# Reshaping an antibody's contacts with ribosomal protein L7ae

The target is 50S ribosomal protein L7ae from Eubacteriales, or possibly one domain of it. The binder is an antibody Fv, a heavy and a light variable domain. Every structure and binding outcome below is computed, not measured, so whether any of these antibodies really binds is unknown.

Target sequence: MNDEKRIYSFIGLAAKANKVISGGELCEKALRGTNVQLVIIAQDAAENTVNNFNDICHKKSVTPIRFGNKEELGNIIGKAGSRSVLCITCKSFASRLQEMIAVQ

Starting design, heavy then light chain: VH: EVQLVESGAEVKKPGSSVKVSCMASGGTFSDYAYSWVRQAPGQGLEWMGGIIPRYGVTNYAQKFQGRVTITADASTSTVYMELSSLRSEDTAVYYCARDRGRSEYNYSYDALGVWGQGTTVTVSS VL: QSALTQPASLSGSPGQSITISCSGSSSNDEYLVSFSWYQQHPGKAPKLIIYDVSKRPSGVSDRLSGSKSGTTASLTISGLQAEDEADYYCSSVDIHEIVVFGGGTKLTVL

The predicted pose of the binder on its target:
């Protein structure tokens, strides 16, 4: 049983390890490369943001998942302001997060 | 101010169990990660395991898996560590410790900012 | 199975600087998330002196600094004083949230 706070905490751990890219522009740039392993889209992200990243993820064969809200995502990774989109750049962290969120 | 106060010294026979308590005061109990760390005479620090009381989630070092049980009682703000099948090698000081703060959603055992005074457990026949 | 390797002992003279190393093994380099350091005087509980590689808790002297290069964390103590004579432990957490401590370094101030 994985509570939402535990999932946020693990995202924070990934950020401490420098394996998280955040924000729409930086995530789009990262997705042009081959290092993005998982994309997290906040559940309260704007419709155009969701559509854009679903399209990009489809084209790049990267799994997008919906989790959390943009204020909490920004806070847990230590950034000022909200973050609608995160990119996880490490396979181990990405796999663990997918497991934790799937069990939820 | 946050303080961790552990139960008193114990003398135990091989094959028995010991349960050490750690009472937290001066803070919010359930929103931190708590660890048990032991230190045998003349030896280094050894992490045994930890608990996040809000969720009852536990993690155990492989060496102690199967012998250690860590529990929490939020109504008394107390964390417990029980070690079974005691051997003379289990003679040590047992510390409880808490993470340094809850300014983050990160429950982590690697930044233990608050420590109990230690509980001496002696295992002898 | 990973361990953090520290020198067993080090010594320095008052006023000098020393650096204590803490090396992770190559088998878990990707998974060591963060490093912390603890100071322990005889008969006392350990005290957290460095967390997140380089951050100092409130009340810890700025003579103590932490850094990391690759999989090796370092603790530097400048301006050595007699009170710095203690045992020092590094620790890290892995991706499975399991903590390891280094074997400890006995620092003697001569």
């Amino acid at each position: 049983m994985n509570d939402e706070k535990r999932i946020y905490s693990f995202i924070g751990l990934a950020a401490k390890a420098n394996k998280v890219i955040s924000g729409g522009e930086l995530c789009e740039k990262a997705l042009r490369g081959t290092n993005v392993q998982l994309v997290i889209i906040a559940q309260d992200a704007a419709e155009n943001t969701v559509n854009n990243f679903n399209d990009i993820c489809h084209k790049k064969s990267v799994t997008p998942i919906r989790f959390g809200n943009k204020e909490e995502l920004g806070n847990i990774i230590g950034k000022a302001g909200s973050r609608s989109v995160l990119c996880i750049t490490c396979k181990s962290f990405a796999s663990r997060l997918q497991e934790m969120i799937a069990v939820q | 101010e946050v303080q961790l106060v552990e139960s008193g010294a114990e003398v135990k026979k091989p094959g028995s169990s010991v349960k050490v308590s750690c009472m937290a005061s001066g803070g919010t109990f359930s929103d931190y990660a708590y660890s048990w760390v032991r230190q045998a005479p003349g030896q280094g620090l050894e992490w045994m395991g930890g608990i996040i009381p809000r969720y009852g989630v536990t993690n155990y070092a492989q060496k102690f898996q199967g012998r250690v049980t860590i529990t929490a009682d939020a109504s008394t703000s107390t964390v417990y560590m029980e070690l079974s099948s005691l051997r003379s090698e289990d003679t040590a000081v047992y510390y409880c410790a808490r993470d340094r703060g809850r300014s983050e959603y990160n429950y982590s055992y690697d930044a233990l900012g608050v420590w109990g005074q230690g509980t001496t457990v002696t295992v002898s026949s | 199975q990973s361990a953090l390797t520290q020198p067993a002992s080090l010594s320095g003279s008052p006023g000098q600087s020393i650096t204590i190393s803490c090396s992770g093994s190559s088998s878990n380099d990707e998974y060591l998330v963060s490093f912390s350091w603890y100071q322990q005087h005889p008969g006392k509980a350990p005290k957290l002196i460095i967390y997140d590689v380089s951050k100092r808790p409130s009340g810890v002297s700025d003579r103590l600094s932490g850094s990391k290069s690759g999989t090796t964390a370092s603790l530097t103590i400048s301006g050595l004083q007699a009170e710095d004579e203690a045992d020092y432990y590094c620790s890290s957490v892995d991706i499975h949230e399991i903590v390891v401590f280094g074997g400890g370094t006995k620092l003697t101030v001569l």

Binder residues carry the prefix H: or L:, and residues without a prefix belong to the target. Numbering runs sequentially along each chain.

The starting design sits mostly on helical surface, with a few loop residues at the edges. This surface mixes positive charge (K5, R6, K16) with greasy patches (F10, L13, A17, F93). In CDR-H2, H:Y55 lies against K5 and H:V57 against R6. The light chain does much of the rest: L:Y31 covers S92, L:V33 nestles against L13 and A17, and L:I95 fills the space beside F10, S92 and F93. Two acids answer the target's positive charges, L:D52 pairing with K16 and L:E97 with R6.

Each mutant below is one swap made on the running best, which at first is the starting design. A mutant predicted to bind better becomes the new running best; otherwise the swap is dropped.

## L:E30D

Owing to L:E30D, the complex is predicted to weaken, and the running best stays as it was. L:E30, in CDR-L1, makes only light contact with C90 and S92. The swap keeps the negative charge but shortens the side chain by one carbon. The mutant's modelled placement is too uncertain to read its contacts, so lost reach is a possible reason, not a demonstrated one.

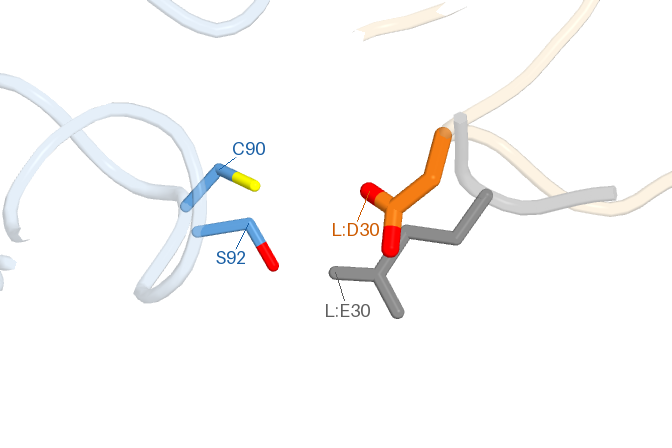
L:E30D near target residues C90 and S92, with the old side chain in gray, the new one in orange and the target in blue. In every panel, a dashed line is a polar contact in that particular model; the text goes by what most predictions agree on, which may be fewer bonds.

## L:I95V

The predicted affinity conferred by L:I95V trails that of the running best, so isoleucine stays. L:I95 belongs to CDR-L3 and lies against F10, S92 and F93, two of them aromatic. Valine is equally apolar but one carbon smaller, and it probably fills this greasy site less well. No dependable pose emerges for the mutant, so its own contacts can't be described.

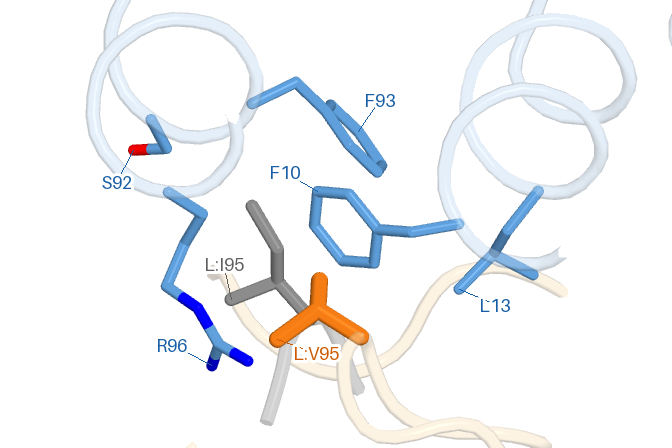
L:I95V beside target residues F10, L13, S92, F93 and R96.

## L:V33K

The binding outlook for L:V33K is strongly negative, as predicted, and the swap is dropped. L:V33 is a small apolar side chain in CDR-L1, set against L13 and A17, which are apolar too. Lysine brings a long chain and a positive charge to that spot, and the charge is likely a poor match for greasy neighbors. The mutant's own binding pose is unclear.

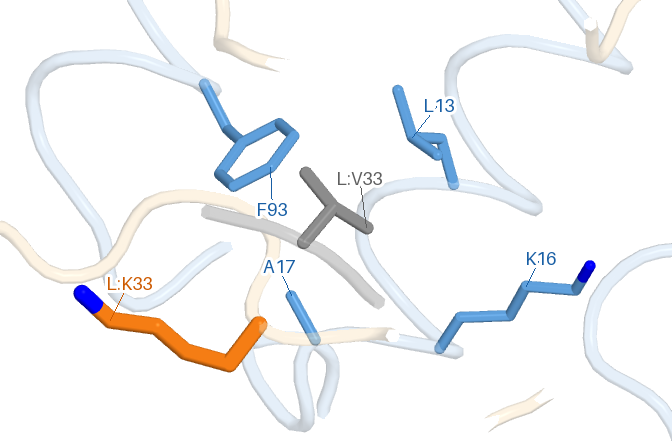
L:V33K, laid onto the earlier design's pose, near target residues L13, K16, A17 and F93.

## L:V93L

Incorporating L:V93L is predicted to boost affinity, and this mutant becomes the new running best. In CDR-L3, L:V93 only grazes L13. Leucine, one carbon larger and still apolar, touches both L13 and K16, though lightly. The extra greasy surface plausibly helps. Elsewhere, L:E30 now rests against S92, a change that may contribute as well.

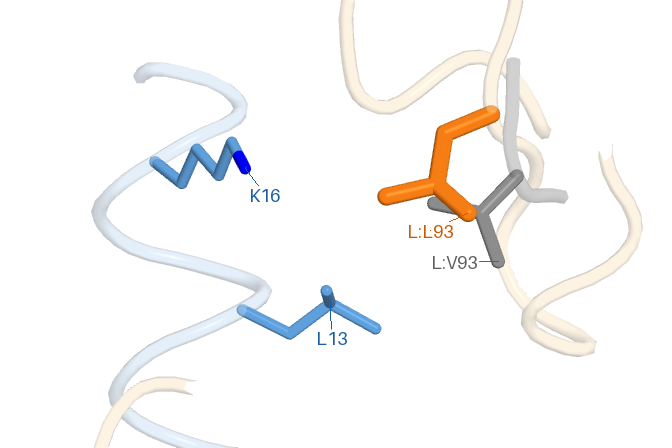
L:V93L beside target residues L13 and K16.

## L:E30D, with L:L93 in place

The binder with L:E30D is predicted to match the running best this time, and with no gain the swap isn't carried forward. L:E30 now has more to lose than before: it lies against S92 and hydrogen-bonds to both its side chain and its backbone. The shorter L:D30 rests against C90 instead, with neither hydrogen bond. From those losses alone one would have expected a drop, so the contacts don't explain the tie.

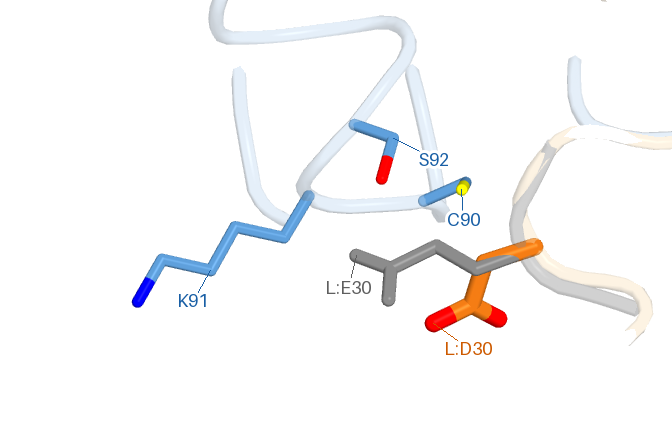
L:E30D, in the design carrying L:L93, near target residues C90, K91 and S92.

## H:P53L

As a result of H:P53L, predicted affinity increases, and the mutant becomes the running best. Position 53 is in CDR-H2, yet neither the old proline nor the new leucine holds a steady contact with the target. The visible gains are elsewhere: H:N59 hydrogen-bonds to R6, and L:E30 now reaches C90. Leucine lacks proline's ring, which restrains the backbone, so a subtle shift in the loop is possible. The contacts alone don't establish it.

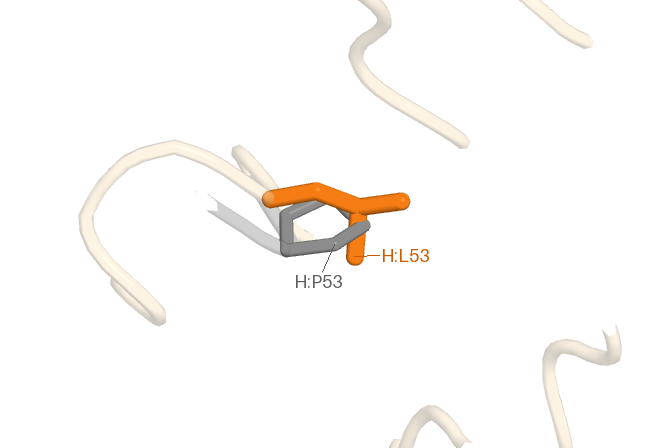
H:P53L, with the old binder laid onto the new pose and no target residue close enough to be drawn.

## L:L93G

Owing to L:L93G, the complex is predicted to weaken greatly, and leucine stays. In the running best, L:L93 lies against L13 and K16. Glycine has no side chain beyond a hydrogen, so it removes that apolar surface altogether. This loss is the likeliest reason for the predicted drop, although the mutant's pose is too poorly defined to show what replaces it.

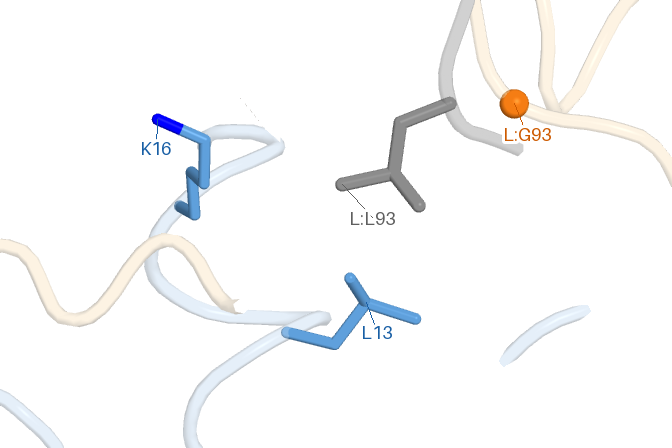
L:L93G, laid onto the earlier design's pose, beside target residues L13 and K16.

## H:Y55F

The predicted affinity conferred by H:Y55F equals that of the running best, so the original tyrosine is kept. H:Y55, in CDR-H2, lies against K5, Y8, E72 and I76 and hydrogen-bonds to E72. Phenylalanine lacks the hydroxyl and loses that bond, but it still covers K5, Y8 and I76 and adds S9. Nearby, H:R54 gains a hydrogen bond to N75. The contacts that remain may be enough to hold predicted affinity level.

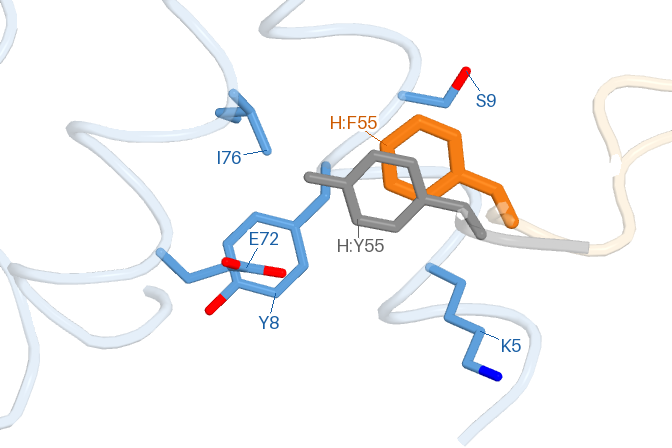
H:Y55F among target residues K5, Y8, S9, E72 and I76.

## H:E104L

The binding outlook for H:E104L is neutral, as predicted, and the swap is set aside. H:E104, in CDR-H3, brushes I77 and G78. Leucine exchanges a charged side chain for an apolar one and brushes only G78, while H:N106 loses its contact with I76. The original glutamate has no charge partner on the target, which may be why removing it is predicted to cost so little.

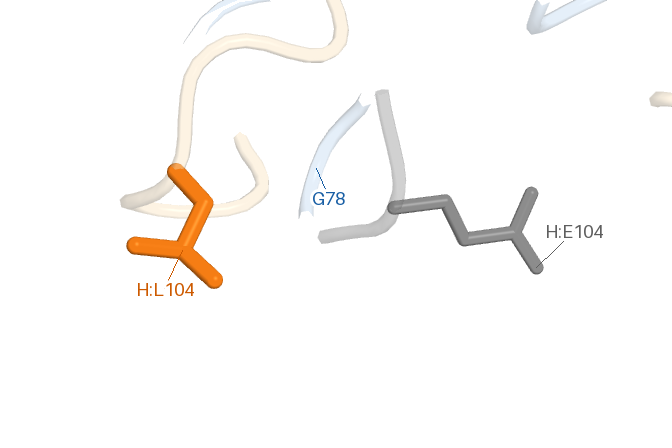
H:E104L near target residue G78, with the old binder laid onto the new pose.

## L:E97L

Incorporating L:E97L is predicted to reduce affinity sharply, and the running best is unchanged. L:E97, in CDR-L3, forms a salt bridge with R6. Leucine is of broadly similar size but has no charge, so it can't make that pairing. Losing the match to a positive residue is the likely cause, though the mutant yields no dependable pose to confirm it.

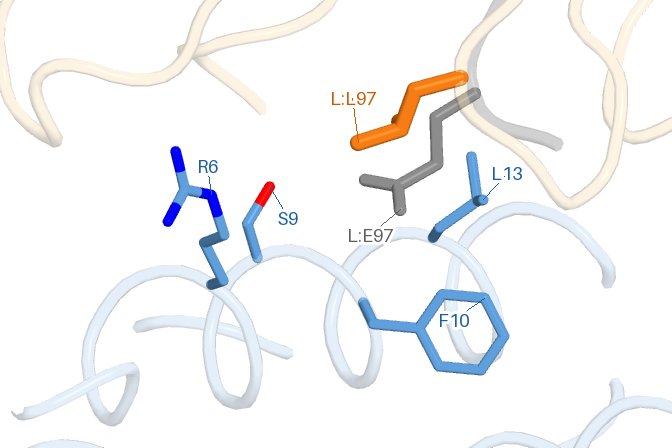
L:E97L near target residues R6, S9, F10 and L13.

## L:E97F

The binder with L:E97F is predicted to underperform the running best by a wide margin, and glutamate stays. The salt bridge with R6 goes. In return, the large aromatic side chain settles against S9, F10 and L13, so here the new contacts can be seen. Nearby support also falls away: R6 loses hydrogen bonds from the H:T58 backbone and from H:N59, and L:E30 leaves S92. New greasy contact apparently doesn't make up for the missing charge.

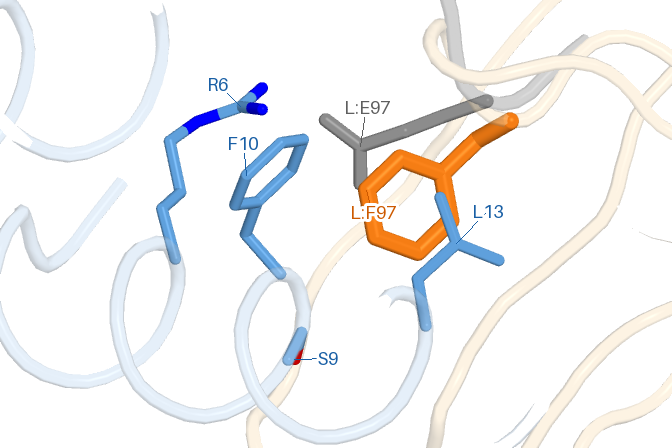
L:E97F near target residues R6, S9, F10 and L13.

## H:V57T

As a result of H:V57T, predicted affinity decreases, and valine is retained. H:V57, in CDR-H2, lies against K5 and R6. Threonine is similar in size but more polar, and it only skims R6. Around it, H:Y55 loses Y8 and its hydrogen bond to E72, and the H:T58 backbone loses its hydrogen bond to R6. An apolar side chain seems to suit this spot better, perhaps by covering the carbon chains of K5 and R6.

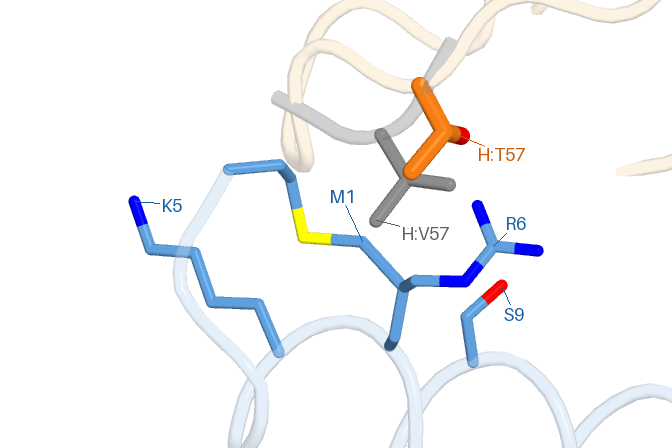
H:V57T near target residues M1, K5, R6 and S9.

## H:Y55L

Owing to H:Y55L, the complex is predicted to stay about as strong as before, and again tyrosine is kept. The swap removes the aromatic ring as well as the hydroxyl. L:E97 and H:Y107 pick up new contacts, with a hydrogen bond to S9 and packing against I76 respectively, while H:N106 leaves I76. H:L55 itself touches only S9, having given up K5, Y8, E72 and I76. The gains elsewhere may offset these losses, so the ring doesn't look essential.

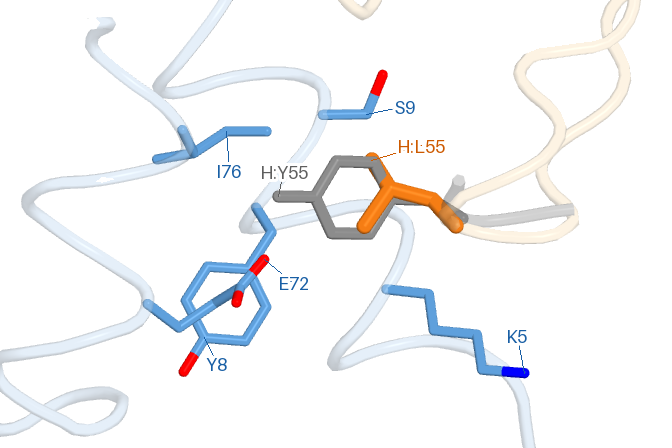
H:Y55L among target residues K5, Y8, S9, E72 and I76.

## L:S34Y

The predicted affinity conferred by L:S34Y trails far behind that of the running best, so serine remains. L:S34, in CDR-L1, just meets K16. Tyrosine gains contact there, lying against K16 and hydrogen-bonding to its backbone. Across the interface, H:Y55 trades Y8 and its bond to E72 for S9, and the H:T58 backbone lets go of R6. The much bulkier side chain may disturb the fit, which would explain how added local contact accompanies a large predicted loss.

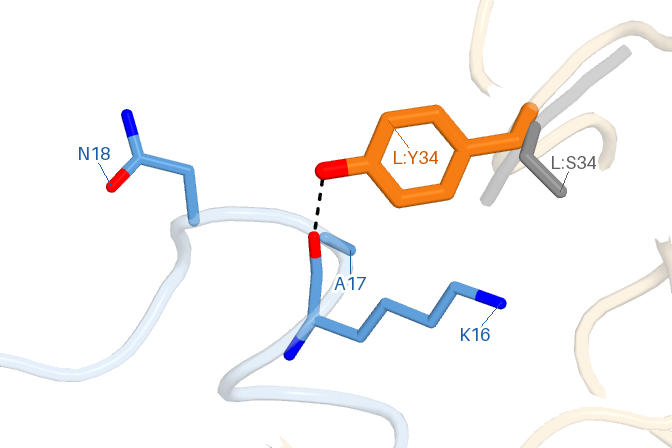
L:S34Y near target residues K16, A17 and N18.

## H:R54V

The binding outlook for H:R54V is neutral, as predicted, and arginine stays. H:R54, in CDR-H2, forms a salt bridge with E72. Valine has no charge and merely skirts K5, and the separate salt bridge between H:D110 and K16 disappears too. With two charge pairs gone, a drop would normally be expected, so the contacts don't account for the level result.

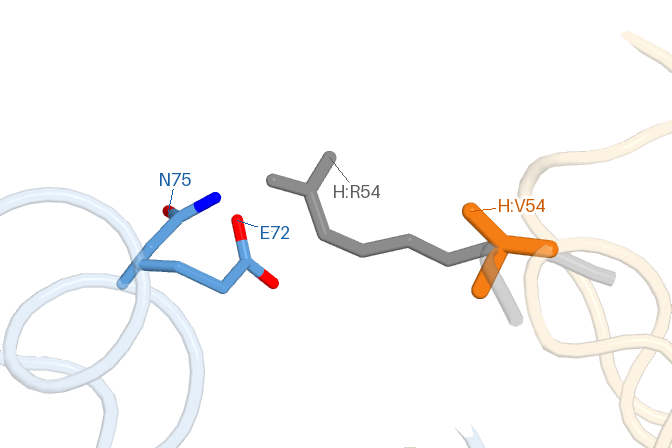
H:R54V near target residues E72 and N75.

## L:E30S

Incorporating L:E30S is predicted to reduce affinity, and glutamate is kept. In the running best, L:E30 lies against C90 and S92 and hydrogen-bonds to S92. Serine is shorter and uncharged, and it keeps no steady contact with the target. The lost reach is a plausible cause, since the longer L:D30 still met C90 when it tied.

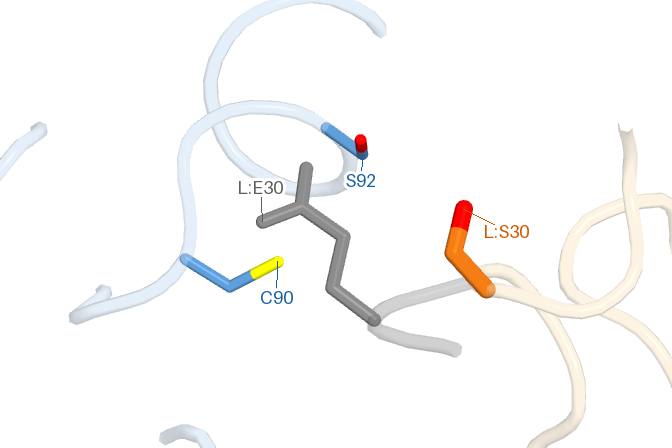
L:E30S near target residues C90 and S92.

## The best design overall

The best design is the starting antibody with two swaps, L:V93L and H:P53L. It is predicted to bind far better than the start, with moderate confidence in its modelled interface.

Final design, heavy then light chain: VH: EVQLVESGAEVKKPGSSVKVSCMASGGTFSDYAYSWVRQAPGQGLEWMGGIILRYGVTNYAQKFQGRVTITADASTSTVYMELSSLRSEDTAVYYCARDRGRSEYNYSYDALGVWGQGTTVTVSS VL: QSALTQPASLSGSPGQSITISCSGSSSNDEYLVSFSWYQQHPGKAPKLIIYDVSKRPSGVSDRLSGSKSGTTASLTISGLQAEDEADYYCSSLDIHEIVVFGGGTKLTVL

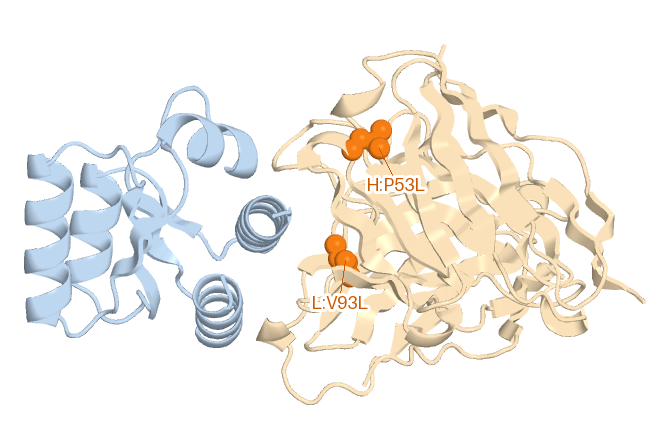
The whole final complex, with the target in pale blue, the binder in pale orange and the side chains that differ from the start as orange spheres.

## What this target wants from a binder

The predictions favor an acid facing R6. L:E97 fills that role, and both an aliphatic and an aromatic replacement are predicted to cost a great deal. L:D52 and H:D110 pair with K16 in the final model, but L:D52 was never varied, and H:D110 lost its bridge only alongside another swap, without a net predicted penalty.

Around L13, the predictions favor apolar side chains of suitable size: leucine at L:93, where glycine does badly, and valine at L:33, where lysine does. Isoleucine at L:95 suits F10 and F93 better than the smaller valine. At H:57, valine is preferred over threonine beside K5 and R6.

Near C90 and S92, glutamate at L:30 is the safest choice. Serine is worse, while aspartate is worse in one background and level in another. Positions H:54, H:55 and H:104 tolerate the swaps tried, so their contacts look less decisive. Leucine at H:53 is predicted to help, for reasons the contacts leave open.

The main things to avoid, on these predictions, are losing the charge opposite R6, placing a positive charge against L13 and A17, emptying the L:93 site, and crowding K16 with a bulky side chain at L:34. That last mutant also carries a broader lesson: more contact at one residue doesn't guarantee stronger predicted binding.